Substitutions in an antibody Fv modelled against a bacterial DUF5615 domain-containing protein

The target is a bacterial DUF5615 domain-containing protein: MFKHKILADENIDYLIIKRLKQAGFDVISIAEEYRSISDKEILEISLQFNAVLLTEDSDFGEWIFSHRKKAVSVIFLRYNKTDINSIIDTLISVLKKYEASLINKFIVITTKKIRIRDIP

The starting Fv, numbered sequentially along each chain, is: VH: QVQLQESGPGLVKPSETLSLTCTVSGFSISGYFWHWVRQAPGKGLEWLGVILSSGSSMYNTPFTSRLTISVDTSKNQFSLKLSSVTAADTAVYYCARSNLVIIDHWGQGTLVTVSS VL: EIVLTQSPDFQSVTPKEKVTITCRASQSVNDHLHWYQQKPDQSPKLLIKHASELESGIPSRFSGSGSGTDFTLTINSLEAEDAATYYCQQSRNMPFTFGQGTKLEIK

Modelled complex:
């Protein structure tokens, strides 16, 4: 079982959070905890907890690479809203299959493929 | 004004469970991180753990088997239970609030003595 | 775990002198290093956040500097009320950790 906390940024759909919690993952939801928070602050929380950051925000991804934040672990979801159940199933499968291998990685998950990269 | 107040027994017998409650007034418990920190007499500060209003928590490594932090948002309180105490657990216990990364409010502290 | 080592452990000081306290981290904490003051029988009080940002209501004689692993708290022109123990604390990673403390006494 994936043992790290998952930090979901404020744009992650509640259904994703609900399904992750139902599957036994330890999820912190930014939307549930905070009313206003910057991307840098979200990153700092993820580092404090040694969490995997879950986001849909492409600007956040560019910021991570441009600042070479090698200690960060991030899963970036790209999907159409009509595919939410499919992306949830894929996400859960990735978390169960790869576990600790996801730490300190930049992971892109779509409904069709998974890309795992090191942060330069 | 945000105020934090620790409460609980000041004397605990060895091997029993230390139990403290922090009452938060002047502000809702939601939206912040809530910490327990202790200080043995004449010693420095030791971080014990943190809890969020959702119930998500993290404990300092030496305490993972003995420490439970819990939150009751309806009472605007969070609490600490430390099991199997010894004299080494004698300390002033502080509850504290952090705004994200910075602890900015502390309770006044309560001394808990572990003695027969 | 990130260990913070303060220097000195203790210093006896004369009012109006400049006082410097250092904090060294066992690994980089960037600017996530904060300073607290604790007077006898009182709770800690936040003085400096993010290495160098003075907390509201703290006298301007207090200042902080540094980044990464080496940090300094400076008291310019010490006042008698500054007799206290000073702690650095890092928030880069949990567990949060504190330095061992630096006690300042007045001569």

Every structure and binding effect described here is computed rather than measured.

Variant 1 is VH S53D+V101T, and its predicted binding moves sharply downward. In the starting Fv, VH Ser53 in CDR-H2 hydrogen-bonds to target Glu33, and VH Val101 in CDR-H3 rests against target Gln48. The variant cannot be placed reliably on the target. Repulsion between the new aspartate and target Glu33 is plausible, but neither substitution is tested alone.

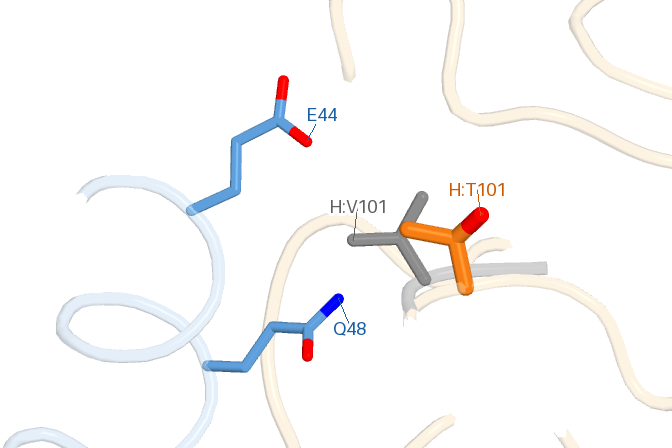
VH V101T near target Glu44 and Gln48, with the old side chain gray, the new one orange and target residues blue. Throughout, dashed lines are the polar contacts of just the one model drawn; the text counts only contacts that most of the models share.

Against the parent sequence, variant 2, VH L100I, is predicted to be a far better binder. Both isomers at this CDR-H3 position contact target Tyr34, Glu41 and Ile45, but isoleucine adds a backbone hydrogen bond to target Gln48. Its β-branched side chain may favor a loop conformation suited to that bond. Two contacts are lost, VH Ser56 with target Lys5 and VH Val101 with target Gln48. This variant becomes the parent sequence.

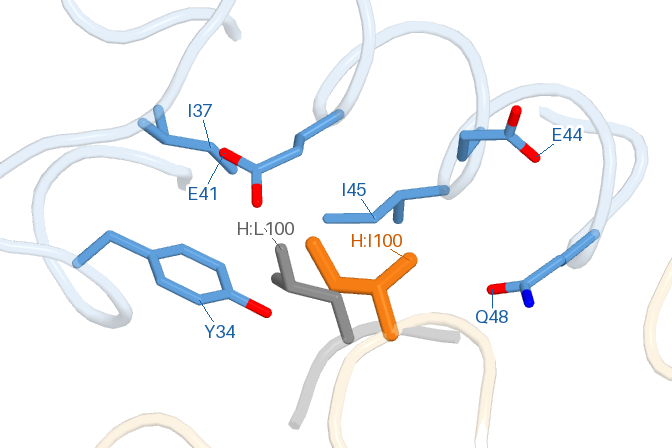
VH L100I among target Tyr34, Glu41, Ile45 and Gln48.

In variant 3, the predicted effect of VH S30R + VL H32K+N93I on binding is positive. VH Ser30 in CDR-H1 has no stable partner, whereas arginine hydrogen-bonds to the backbone of target Ala31 and lies against Glu33, despite the target's nearby Arg35. In CDR-L1, VL Lys32 replaces histidine's hydrogen bond to target Glu44 with a salt bridge. VL Ile93 in CDR-L3 gives up asparagine's hydrogen bond to the backbone of target Leu47. The new polar contacts may outweigh that loss, and all three substitutions are carried forward.

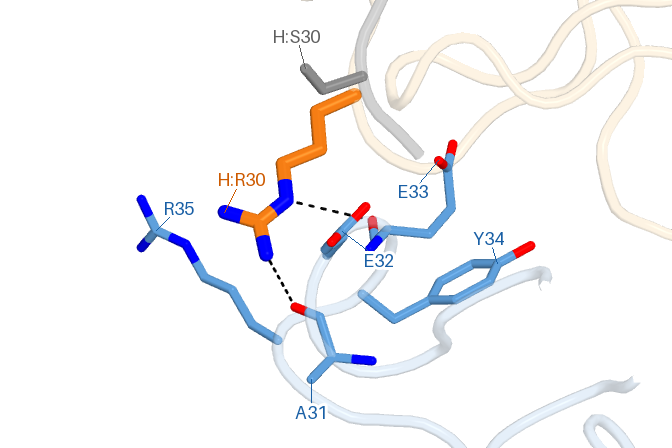
VH S30R beside target Ala31, Glu33 and Arg35.

If VH L52Q + VL R92P were made (variant 4), binding would be expected to be severely compromised. In the parent sequence, VH Leu52 rests on target Glu33, while VL Arg92 only grazes target Leu47 and Gln48. No dependable model of the complex emerges, so lost nonpolar packing and a proline-distorted CDR-L3 remain conjectures.

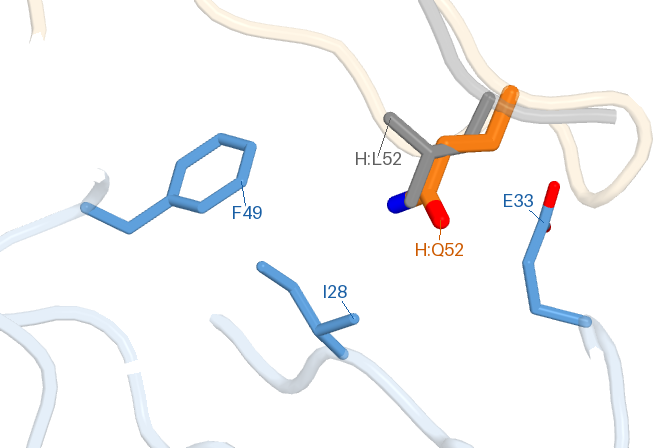
VH L52Q, superimposed on the parent pose, with target Ile28, Glu33 and Phe49.

For variant 5, VH G31M+S54K+M58I, the direction of predicted binding is downward. VH Lys54 lies along target Glu32 and Glu33 and keeps the backbone hydrogen bond to Glu33, but loses serine's side-chain bond and forms no salt bridge. VH Met31, like glycine, makes only glancing contact, and VH Ile58 preserves packing with target Lys5 and Phe49. These contacts do not clearly explain the decline.

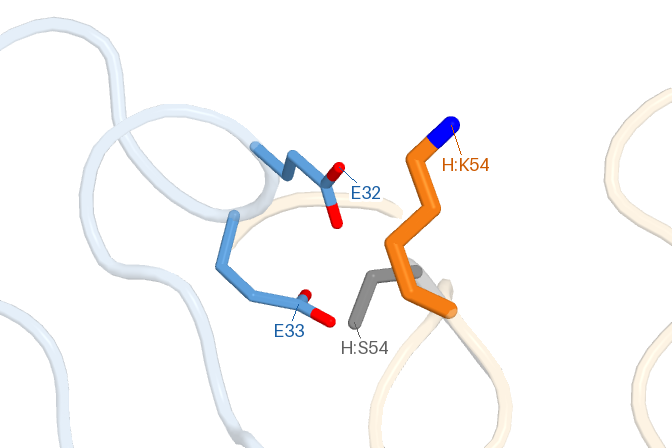
VH S54K beside target Glu32 and Glu33.

Relative to the parent sequence, variant 6, VH Y32R + VL S91D+M94L, is predicted to be a far poorer binder. Neither residue at VH position 32 steadily engages the target, and both CDR-L3 positions keep their backbone hydrogen bonds to target Gln48. Elsewhere, some packing is gained, but the backbone bonds from VH Ser53 to target Glu33 and from VH Ile100 to target Gln48 disappear. The damage may therefore be indirect.

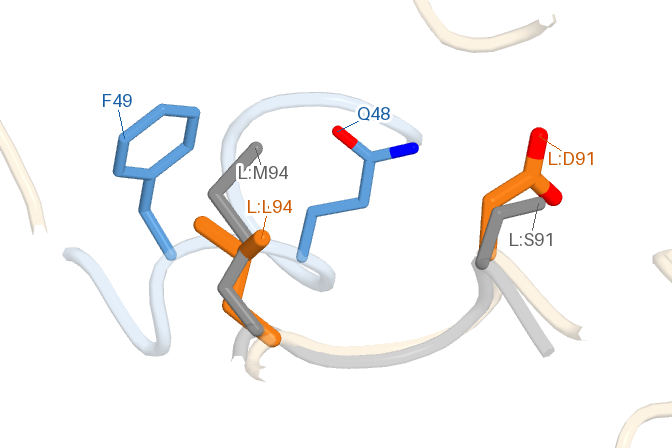
VL S91D+M94L with target Gln48 and Phe49.

The computed effect of variant 7, VH R30S+I100L + VL S91N, on binding is strongly negative. VH Ser30 loses arginine's contacts with target Ala31 and Glu33. VH Leu100 only brushes target Glu41 and Ile45 and lacks the backbone bond to Gln48, whereas VL Asn91 keeps its own bond to that residue. The two reversions offer a likely explanation, though neither is isolated here.

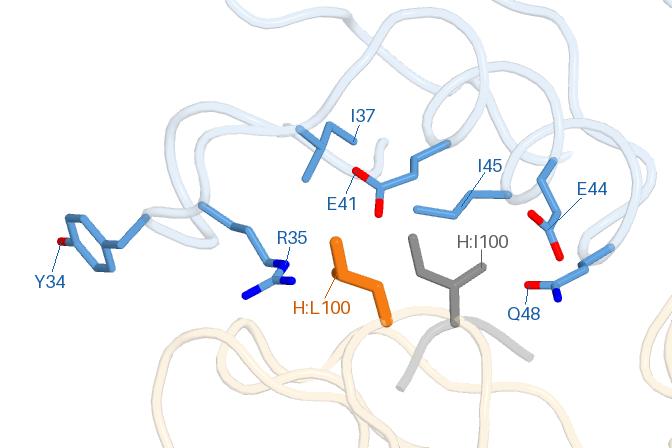
VH I100L with target Ile37, Glu41, Glu44, Ile45 and Gln48.

With VH S54A+S57T + VL N30D (variant 8), binding is predicted to improve. VH Ala54 loses the hydroxyl bond to target Glu33 but retains the backbone bond, and VH Thr57 retains serine's backbone bond to target Lys5. VL position 30 has no lasting contact before or after. VH Leu52 gains contact with target Phe49, while VH Met58 leaves target Lys5. The contacts give no clear reason for the gain. This variant becomes the parent sequence.

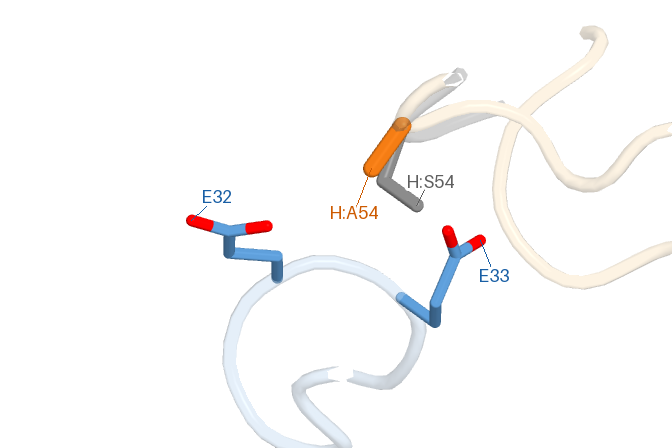
VH S54A beside target Glu32 and Glu33.

Variant 9, VH I100L + VL F96M, shifts predicted binding downward. VH Leu100 still meets target Tyr34, Glu41 and Ile45, but again lacks the backbone bond to Gln48. In CDR-L3, the ring of VL Phe96 lies against target Gln48, which the flexible methionine scarcely reaches. Both substitutions may thus loosen the hold on the same glutamine.

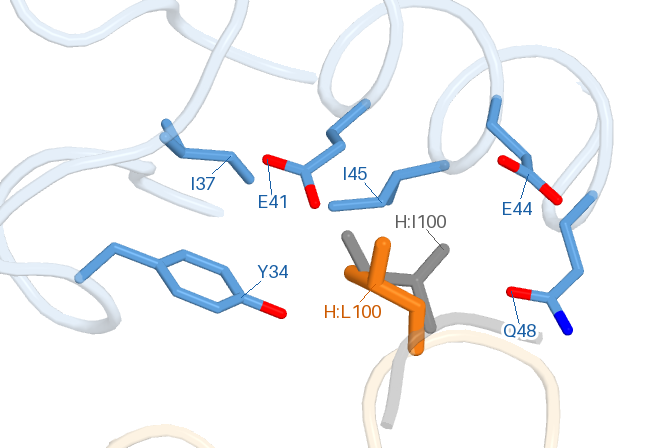
VH I100L among target Tyr34, Glu41, Ile45 and Gln48.

Against the parent sequence, variant 10, VH M58D+N99Y, is predicted to be a better binder. VH Asn99 in CDR-H3 has no stable contact, whereas tyrosine both packs against and hydrogen-bonds to target Glu41, as suits a long aromatic side chain with a terminal hydroxyl. VH Asp58 stays against target Phe49, with no salt bridge to Lys5. Among other packing shifts, VH Phe33 gains target Ile45 and VH Val101 gains target Glu44. The tyrosine may contribute, but is not tested alone. Both substitutions are carried forward.

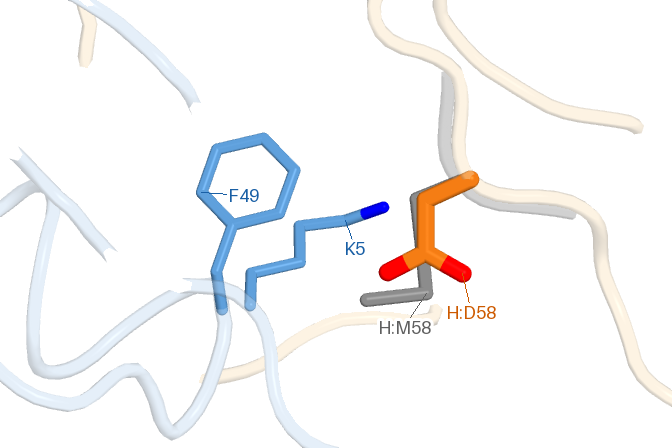
VH M58D with target Lys5 and Phe49.

In variant 11, the modelled effect of VH R30S+A54F + VL S91T on binding is strongly negative. VH Ser30 lacks arginine's hydrogen bonds to the backbone of target Ala31 and Glu32. VH Phe54 adds packing against target Glu32 and Glu33, although a nonpolar ring may suit these acidic residues poorly. VL Thr91 keeps the backbone bond to target Gln48.

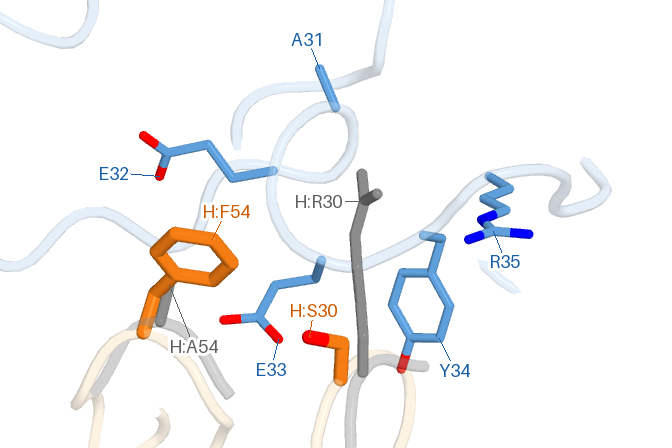
VH R30S+A54F along target Ala31 to Arg35.

If VH L52H+Y99V + VL S91Y were made (variant 12), binding would be expected to suffer greatly. In the parent sequence, these positions contact target Ile28 and Glu33, Glu41, and Gln48, respectively. The variant's placement is too uncertain to assign contacts. Valine cannot supply tyrosine's hydroxyl, and the two new rings may crowd the interface.

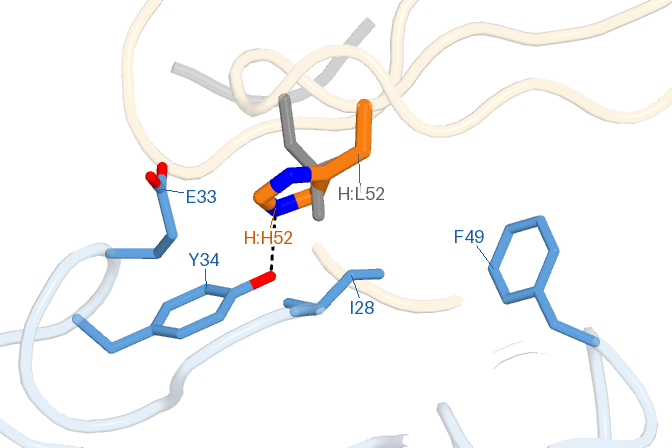
VH L52H with target Ile28, Glu33, Tyr34 and Phe49.

For variant 13, VH L52K+Y99R, predicted binding moves steeply downward. Positive charges replace VH Leu52 beside target Glu33 and VH Tyr99 beside target Glu41, yet no reliable binding mode results. Charge complementarity alone apparently cannot replace the fit of these side chains.

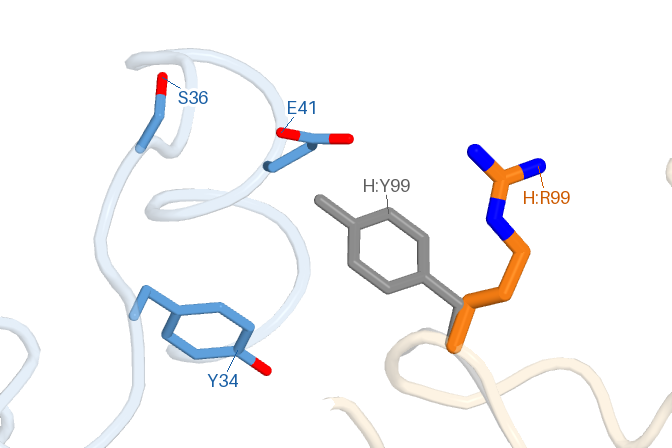
VH Y99R, superimposed on the parent pose, with target Tyr34, Ser36 and Glu41.

Compared with the parent sequence, variant 14, VH A54N+T57Y+Y99N, is predicted to be a much poorer binder. VH Asn54 and Tyr57 keep the backbone bonds to target Glu33 and Lys5, but the shorter VH Asn99 no longer engages target Glu41. VH Arg30 also loses its bonds to target Ala31 and Glu32. Either loss could contribute.

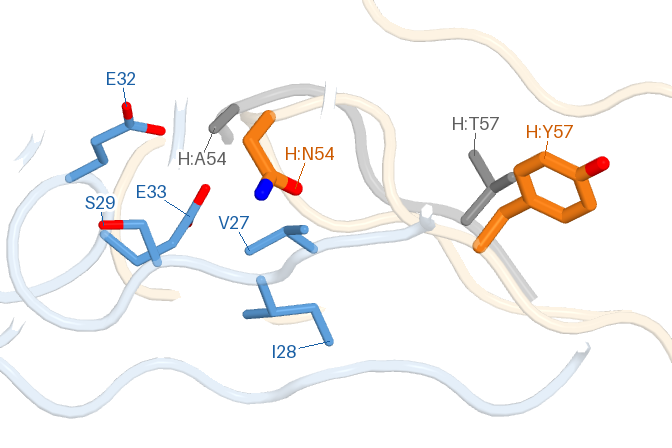
VH A54N+T57Y near target Val27, Ile28, Glu32 and Glu33.

The predicted effect of variant 15, VH R30S+Y32G + VL K32F, on binding is strongly negative. VH Ser30 again forfeits the bonds to the target backbone. VL Phe32 still touches target Glu44 but cannot form lysine's salt bridge, and VL Ser91 loses its bond to target Gln48. VH Gly32, like tyrosine, makes no steady contact, though it may loosen CDR-H1.

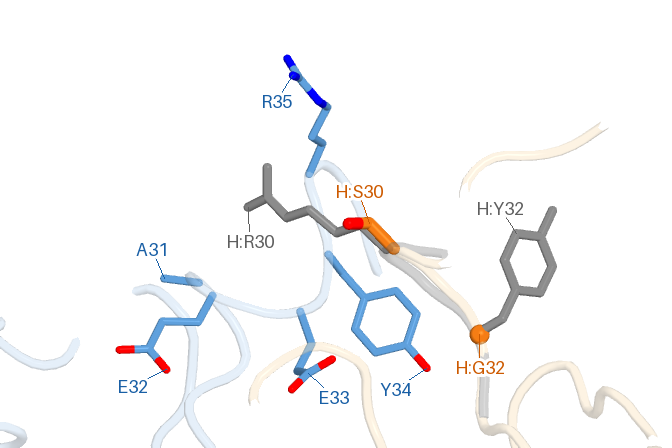
VH R30S+Y32G along target Ala31 to Arg35.

The best design is variant 10, which has a confidently modelled interface and is predicted to bind far better than the starting Fv. It carries VH S30R+S54A+S57T+M58D+N99Y+L100I + VL N30D+H32K+N93I, giving: VH: QVQLQESGPGLVKPSETLSLTCTVSGFSIRGYFWHWVRQAPGKGLEWLGVILSAGSTDYNTPFTSRLTISVDTSKNQFSLKLSSVTAADTAVYYCARSYIVIIDHWGQGTLVTVSS VL: EIVLTQSPDFQSVTPKEKVTITCRASQSVDDKLHWYQQKPDQSPKLLIKHASELESGIPSRFSGSGSGTDFTLTINSLEAEDAATYYCQQSRIMPFTFGQGTKLEIK

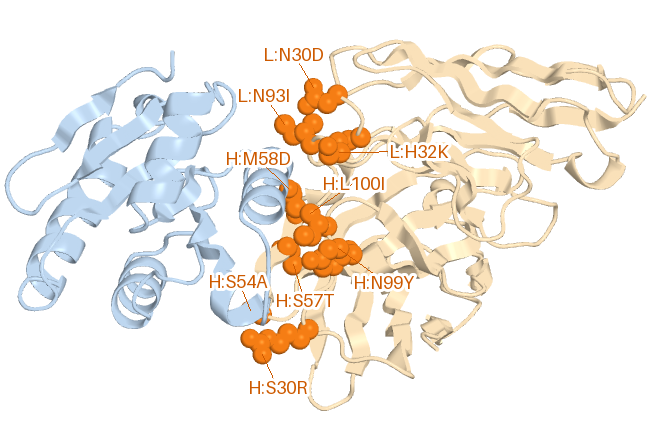
The final complex, with the target pale blue, the binder pale orange and side chains that differ from the start as orange spheres.

The predictions favor a binder that anchors target Glu33 through backbone hydrogen bonds from VH Gly31, Ser53 and Ala54, and target Gln48 through those from VH Ile100, VL Ser91 and VL Met94. Nonpolar side chains at VH 33, 52 and 100 cover target Ile28, Tyr34, Ile45 and Phe49. Isoleucine over leucine at VH 100 is the only preference tested in isolation. Combined substitutions suggest arginine at VH 30 to reach the target backbone, tyrosine at VH 99 for target Glu41, lysine at VL 32 for target Glu44, and a small residue at VH 54. With the same caveat, the predictions disfavor polar replacements for VH Leu52, aspartate at VH 53, larger residues at VL 91, and trading a well-packed side chain for a complementary charge.